# Designing a minibinder against OHCU decarboxylase

The target is a bacterial 2-oxo-4-hydroxy-4-carboxy-5-ureidoimidazoline (OHCU) decarboxylase, an enzyme of uric acid breakdown.

Target sequence: MTGERLAGYINSLPDHRARTALARCCGSRHWVDAMLAARPFPSDAALFAAAEREWWALRREDWLEAFGHHPRIGERASDPWARSEQAGVRGAGAGAGDETRAALAQGNREYEDRFGYVFLICATAKSAGEMLDALRGRLANDPATELRVAAGEQAKITRLRLDKVTAS

The binder is a helical protein of 66 residues.

Starting sequence: QFEKYLPLYTERPQRLIRRIVELYQEGDEAARRYLSSLSAEDIDVLMSFFKFHSPEYYKWLKRLLQ

Structure prediction before any mutation:
């Protein structure tokens, strides 16, 4: 079951369907092109290794393209995968959540003003408070450090989304 | 709307998607005529894109293609 299921599925798709599936995972055109060019993948491990390798081979503008496809933490997302990933933010809303969501909204504005792209964090299994703490800590990073941290969060999101491609 | 996703695709899918968005505003008959001029591969491109990005457009296109 595991080990070749994702690779077999992606390998079997016509180019345009594979492109759509990969684009759901990472919104960088150059990453999507590189993954398509790397088909066929001999295993899931090979696919994941290619996903990682091609992501870290990209330039700044390619990373920023991918970041631009994410909603701000705390905003309503139309994309089901993005909505599921932020479930912890919604779960914090029952009493103190309005204050935390307001703080996240303010933090998002400060982050975007400072760095020029949305605050990106792999939110699965994180509370709203944990995300707010991470945001506040990362605001102190110099821009080069923060860009690499954000790219690392995108890589985590890409991996989680790749796992979802065959789950439905 | 969909413009931020289009750079992820090559030029022909981009043209197909943009035209469908325009035709959504114009009405069903114009859209049916356009769809009837497309290859099966072109139709699959549109259906694959909208299945993920817009249940509204996906359902609309399915209805027109029946």
């Amino acid at each position: 079951m595991t080990g070749e299921r994702l690779a077999g599925y992606i390998n079997s798709l016509p180019d345009h369907r594979a492109r759509t599936a990969l684009a759901r995972c990472c919104g960088s055109r150059h990453w999507v092109d590189a993954m398509l060019a790397a088909r066929p993948f001999p295993s899931d491990a090979a696919l994941f290794a290619a996903a990682e390798r091609e992501w870290w081979a990209l330039r700044r503008e390619d990373w920023l393209e991918a970041f631009g496809h994410h909603p701000r933490i705390g905003e309503r997302a139309s994309d089901p995968w993005a909505r599921s990933e932020q479930a912890g933010v919604r779960g914090a809303g029952a009493g103190a959540g309005d204050e935390t969501r307001a703080a996240l909204a303010q933090g998002n504005r400060e982050y975007e003003d400072r760095f020029g792209y949305v605050f990106l964090i792999c939110a699965t299994a994180k509370s709203a408070g944990e995300m707010l703490d991470a945001l506040r800590g990362r605001l102190a990073n110099d821009p080069a450090t923060e860009l690499r941290v954000a790219a690392g969060e995108q890589a985590k999101i890409t991996r989680l989304r790749l796992d979802k491609v065959t789950a439905s | 709307q969909f413009e931020k996703y289009l750079p992820l695709y090559t030029e022909r899918p981009q043209r197909l998607i943009r035209r469908i968005v325009e035709l959504y505003q114009e009405g069903d008959e114009a859209a049916r005529r356009y769809l009837s001029s497309l290859s099966a591969e072109d139709i699959d491109v549109l259906m694959s894109f909208f299945k993920f990005h817009s249940p509204e457009y996906y359902k609309w296109l399915k209805r027109l293609l029946q």

The site on the target is mostly helical. It includes His16, Arg17, Arg19, Thr20, Ala23 and Arg24, a loop at Gly27 and Ser28, and then Arg29, Gly68 and His69. All structures and binding effects here are computed, and none is measured.

Each step makes one replacement in the binder and compares it with the reference, the best design so far. Replaced residues always belong to the binder, and the residues they touch belong to the target.

1. Lys4, in the binder's first helix, rests against His69 and hydrogen-bonds to it through the backbone. Does Lys4Leu tighten or loosen binding? Neither, the prediction suggests. Leucine only grazes Gly68 and His69, so the original contact may have contributed little. The starting design remains the reference.

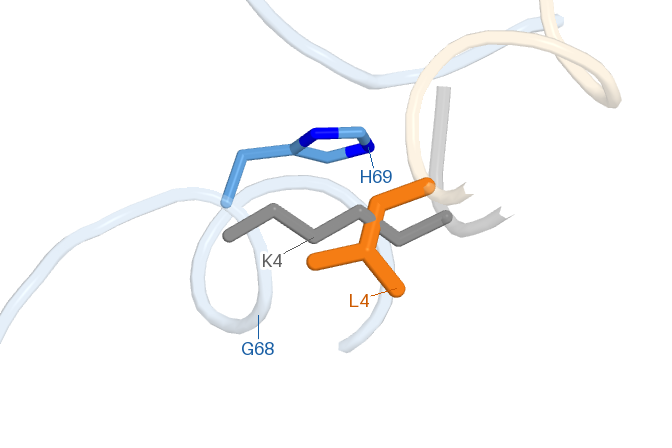
Lys4Leu beside target Gly68 and His69, with the old side chain in gray, the new one in orange and target residues in blue. The close-ups each come from a single predicted structure, whose polar contacts are dashed; the text follows the consensus of the predictions, so the two can differ.

2. His53, in the fourth helix, makes no steady contact with the target. What happens when the binder carries His53Trp? Predicted binding improves greatly. Tryptophan lies against Thr20, Ala23 and Arg24, and binder Ser48 now touches Arg17. The larger ring probably covers surface that histidine could not reach. This variant becomes the reference.

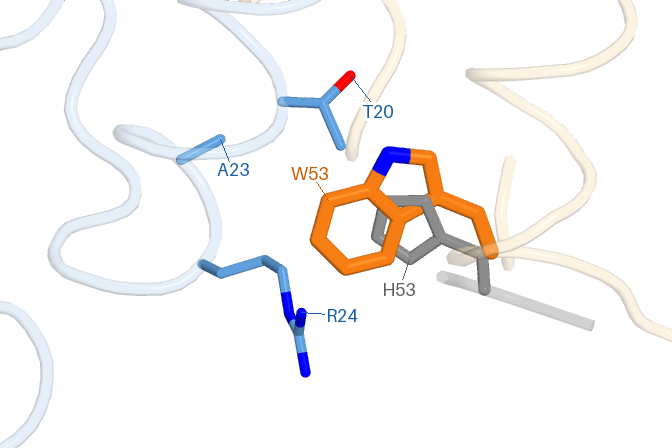
His53Trp with target Thr20, Ala23 and Arg24.

3. Val45, also in the fourth helix, sits against His16. Would Val45Tyr give a firmer hold? No, the predicted hold is far weaker, and the binder has no reliable placement. Tyrosine may be too bulky for a space that suits valine, which stays.

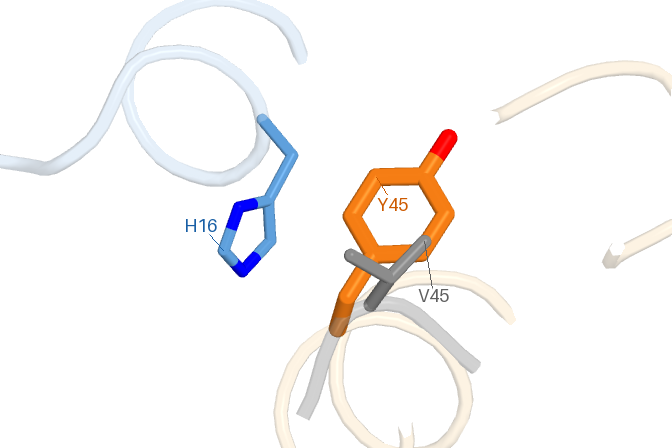
Val45Tyr overlaid on the reference pose, near target His16.

4. Phe52, in the same helix, leans on Thr20 and Arg24. Is Phe52His affinity-enhancing, affinity-reducing or neutral? Strongly affinity-reducing, in the model. No convincing complex emerges, perhaps because the smaller, more polar ring is a poor cover for the threonine methyl group and the arginine's carbon chain. Phenylalanine stays.

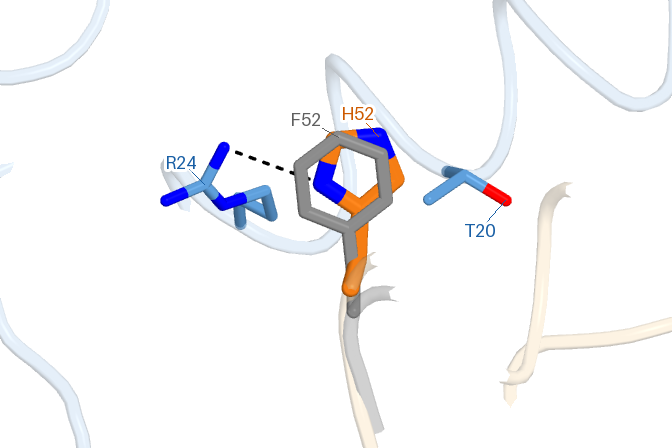
Phe52His with target Thr20 and Arg24.

5. Tyr9, in the loop after the first helix, nestles against Arg19 and Thr20. It hydrogen-bonds to Thr20 and, through the backbone, to Arg29. Does the Tyr9Phe variant hold on as well as before? No, it is predicted to hold far less well, and its position becomes uncertain. Only the hydroxyl is removed, which suggests that the bond to Thr20 matters. Tyrosine is kept.

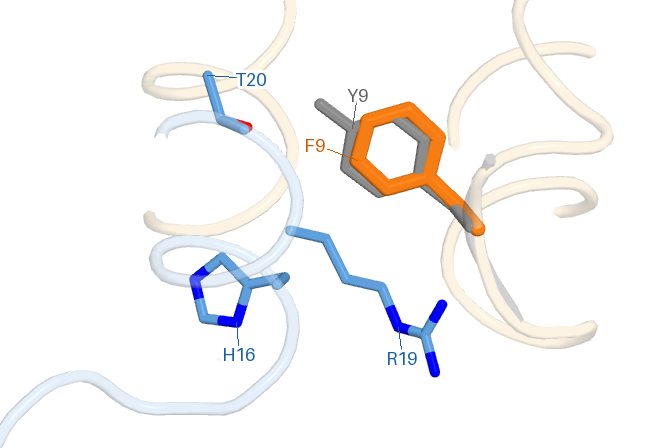
Tyr9Phe overlaid on the reference pose, near target His16, Arg19 and Thr20.

6. Trp53 now spans Thr20, Ala23 and Arg24. With Trp53Asn, is binding tightened or loosened? Greatly loosened, by the look of the prediction, which finds no dependable arrangement. Like the original histidine, asparagine is probably too small and polar to cover this patch. The reference keeps tryptophan.

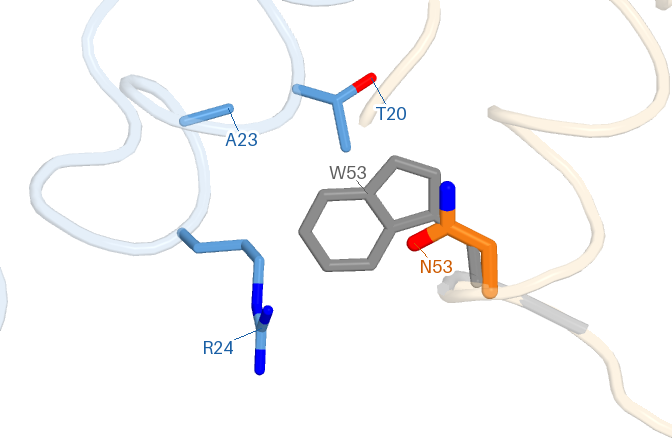
Trp53Asn overlaid on the reference pose, near target Thr20, Ala23 and Arg24.

7. Ser48, in the fourth helix, touches Arg17. What does Ser48Lys do to binding? It is expected to deteriorate sharply, and the model cannot place the binder with confidence. A long, positive side chain beside an arginine plausibly brings both repulsion and crowding. The replacement is dropped.

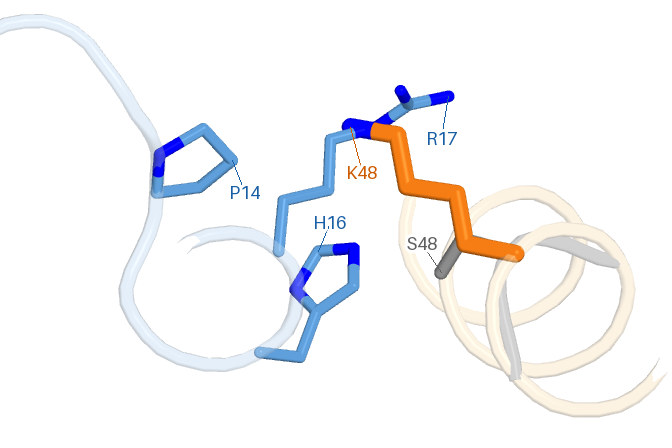
Ser48Lys overlaid on the reference pose, near target Pro14, His16 and Arg17.

8. In the current reference, Lys4 simply rests on His69. Would the binder hold more firmly with Lys4Trp? Yes, more firmly, according to the prediction. Tryptophan touches the same histidine, so the contacts alone do not explain the gain. A broad ring may meet it better than lysine or leucine can. Trp4 joins Trp53 in the new reference.

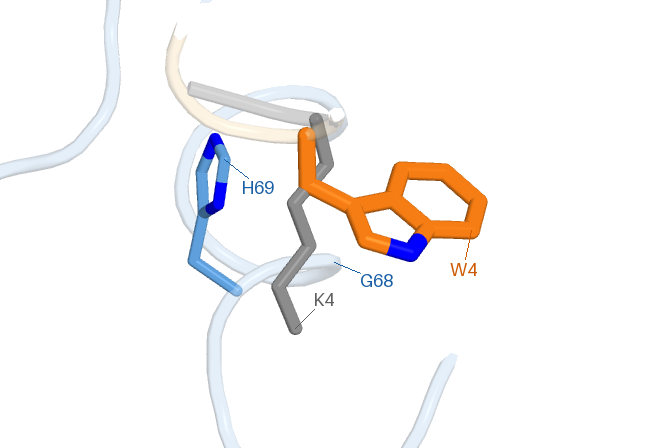
Lys4Trp with target Gly68 and His69.

9. With Trp4 in place, Tyr9 keeps its contacts with Arg19, Thr20 and Arg29. On this background, does Tyr9Phe enhance affinity, reduce it or leave it alone? Predicted affinity again falls steeply, with no trustworthy pose. The gain at position 4 apparently cannot make up for the missing hydroxyl, and tyrosine stays.

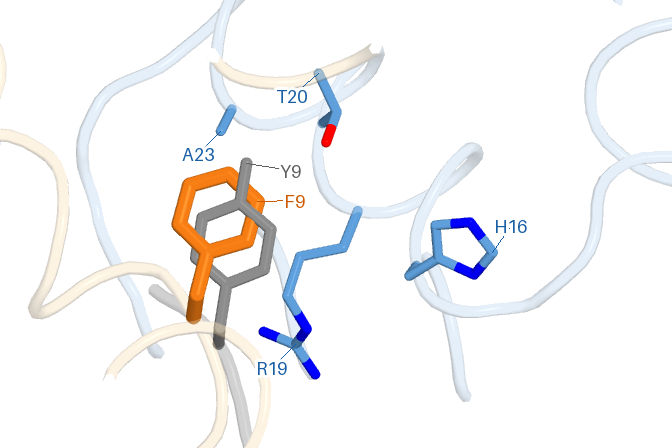
Tyr9Phe with target His16, Arg19, Thr20 and Ala23.

10. Phe52 still lies against Thr20 and Arg24. Does the Phe52Ser variant grip the target as well? No, its modelled grip is much weaker. Serine hardly reaches either residue, so the loss probably reflects the packing that the ring supplied. The reference is unchanged.

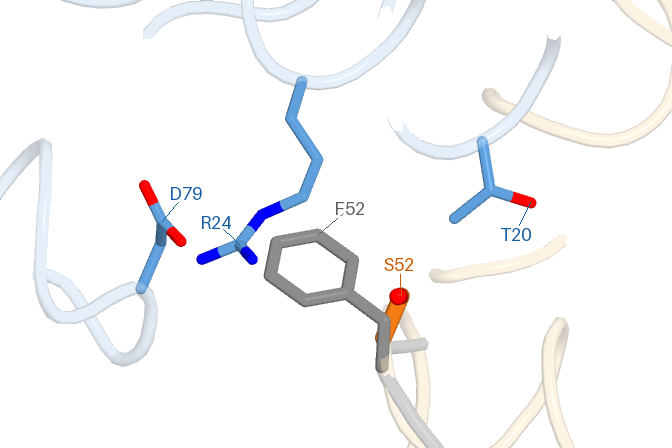
Phe52Ser with target Thr20, Arg24 and Asp79.

11. Tyr9 sets its ring against Arg19 and Thr20 while hydrogen-bonding to Thr20 and Arg29. Does Tyr9Lys tighten binding or loosen it? The computed binding is far looser, and no clear docking position remains. Lysine lacks both ring and hydroxyl, and its positive charge probably sits badly near the arginines. Tyrosine is retained.

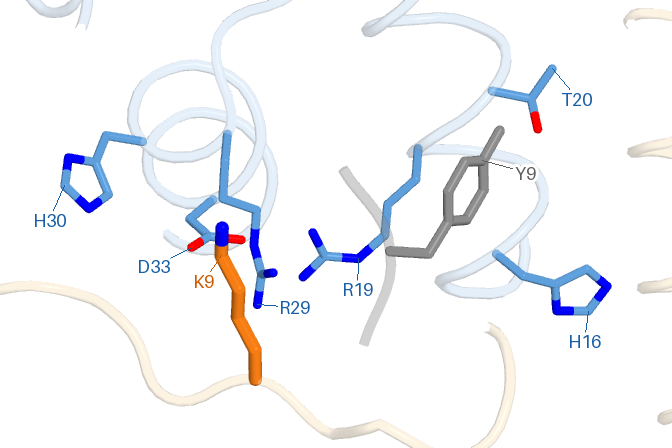
Tyr9Lys overlaid on the reference pose, near target Arg19, Thr20 and Arg29.

12. Leu8, at the end of the first helix, tucks against Ala23, Gly27, Ser28 and Arg29, with a backbone hydrogen bond to Arg19. What happens to binding with Leu8Asp? It is predicted to deteriorate badly, leaving the complex ill defined. Despite the nearby arginines, this niche seems to need nonpolar bulk, and shielding a charge from water is costly. Leucine stays.

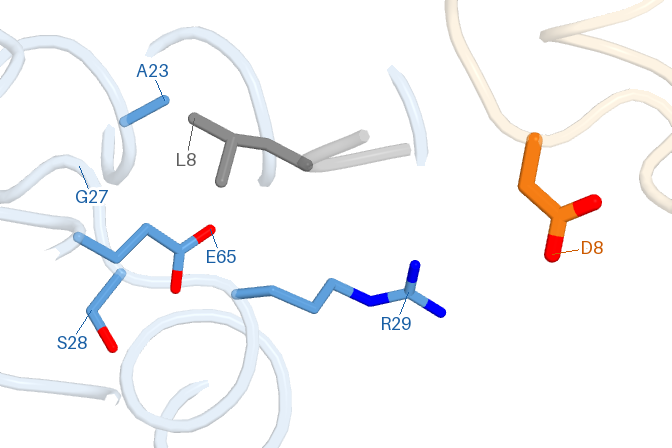
Leu8Asp overlaid on the reference pose, near target Ala23, Gly27, Ser28 and Arg29.

13. Asp44, in the fourth helix, hydrogen-bonds to His16 and forms a salt bridge with Arg17. Would Asp44Asn hold the target more firmly? No, far less firmly in the model, which settles on no reliable pose. Asparagine has nearly the same shape but no charge, pointing to the salt bridge as the important feature. Aspartate is kept.

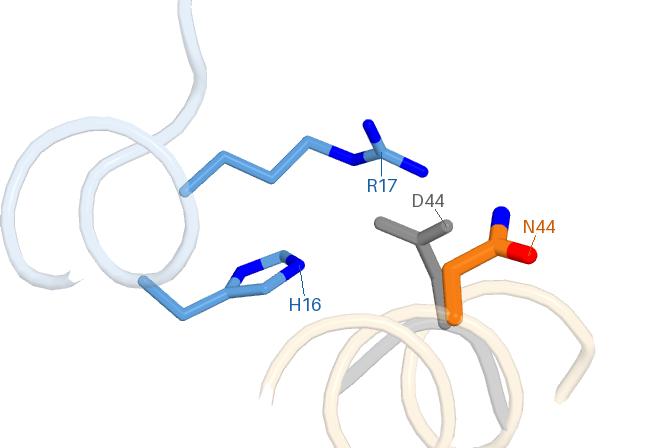
Asp44Asn overlaid on the reference pose, near target His16 and Arg17.

14. One turn along, Ser48 still touches Arg17. Is Ser48Asp affinity-enhancing, affinity-reducing or neutral? Affinity-enhancing, as computed. Aspartate fits against His16, Arg17 and Thr20 and hydrogen-bonds to Thr20. Its negative charge probably suits this positive neighborhood, consistent with lysine's poor showing, although no salt bridge appears. Asp48 enters the reference.

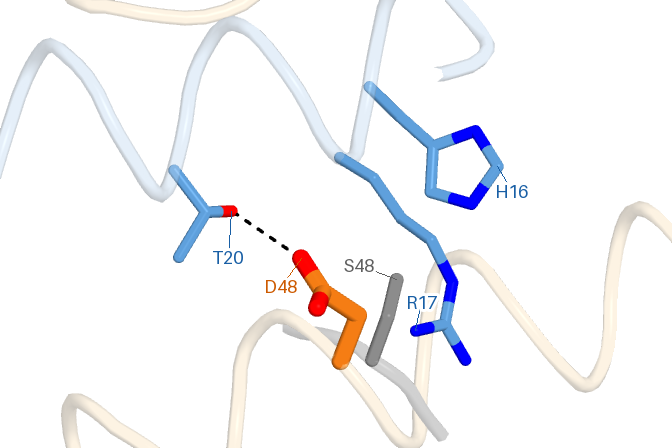
Ser48Asp with target His16, Arg17 and Thr20.

15. Pro13, in the second helix, has no lasting contact with the target. Does the Pro13Asp variant hold on as well as before? Yes, about as well, the model suggests. The new aspartate merely brushes His16, while binder Asp48 loses its contact with that histidine. The position may be too peripheral for a charge to help, and proline stays.

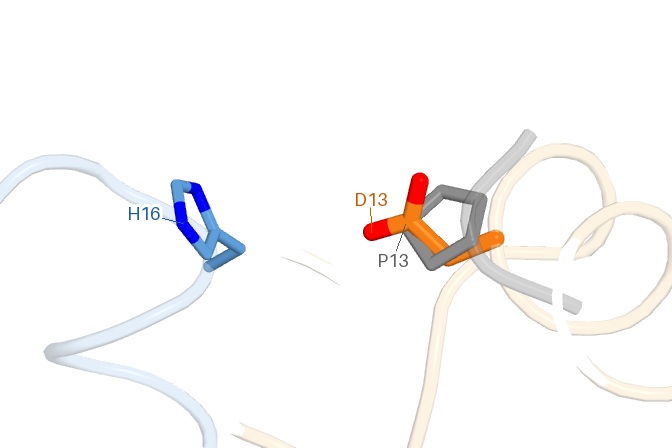
Pro13Asp with target His16.

16. Leu8 still fills the niche at Ala23, Gly27, Ser28 and Arg29. With Leu8Gln, is binding tightened or loosened? It is predicted to loosen greatly, and the binder's placement is doubtful. Glutamine is uncharged, so together with aspartate it suggests that polarity itself is unwelcome here. Leucine is retained.

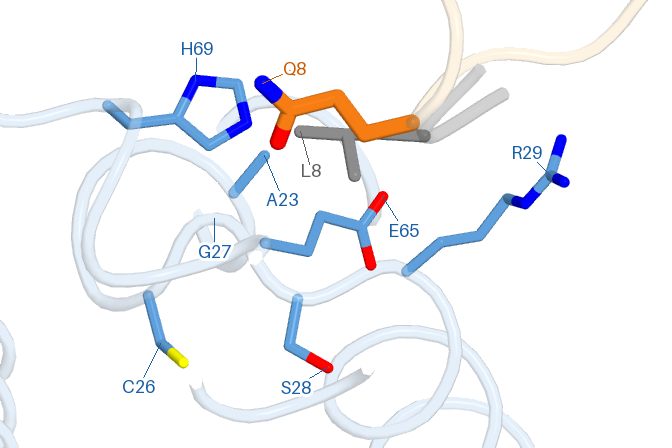
Leu8Gln overlaid on the reference pose, near target Ala23, Gly27, Ser28 and Arg29.

17. Phe52 continues to cover Thr20 and Arg24. What happens when the binder carries Phe52Leu? Modelled binding deteriorates severely, with no convincing complex. Leucine is nonpolar too, so that property alone seems insufficient. Taken with histidine and serine, the result suggests a need for a broad, flat, nonpolar ring. Phenylalanine stays.

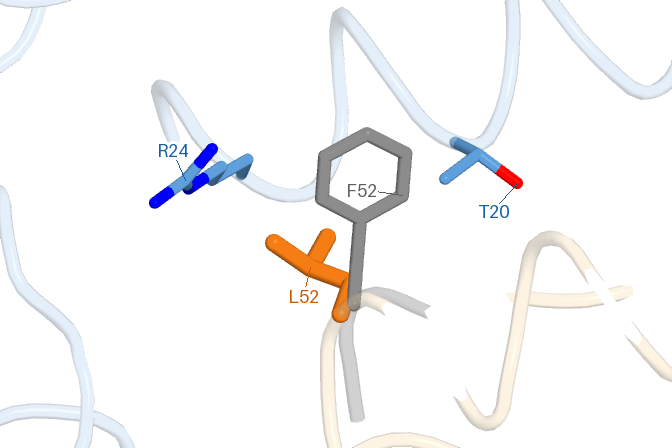
Phe52Leu with target Thr20 and Arg24.

The best design overall is the reference from step 14, carrying Lys4Trp, Ser48Asp and His53Trp. It is predicted to bind far better than the starting design, and its interface is modelled with confidence.

Final sequence: QFEWYLPLYTERPQRLIRRIVELYQEGDEAARRYLSSLSAEDIDVLMDFFKFWSPEYYKWLKRLLQ

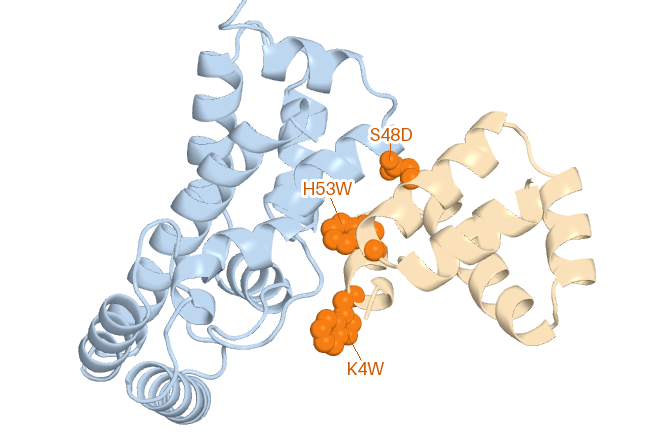
The whole final complex, with the target in pale blue, the binder in pale orange and the side chains that differ from the start as orange spheres.

What does this target want from a binder? Along target Thr20, Ala23 and Arg24, the predictions favor large aromatic side chains: phenylalanine at binder position 52 and tryptophan at 53. Near target His16 and Arg17, they favor short, negatively charged aspartates at 44 and 48, with compact valine at 45.

In the binder's other contact region, they favor leucine at 8 for the niche by the target's Gly27 loop, and tyrosine at 9, hydroxyl included, for the bond to Thr20. Binder Pro7 adds a backbone hydrogen bond to Arg29 and binder Tyr5 rests on His69, though neither is varied here. Tryptophan is preferred at 4, but its role is less certain because it makes no steady contact in the final model.

The predictions argue against lysine at 9 or 48, polar side chains at 8, smaller ones at 52 or 53, tyrosine's bulk at 45, and losing either the charge at 44 or the hydroxyl at 9.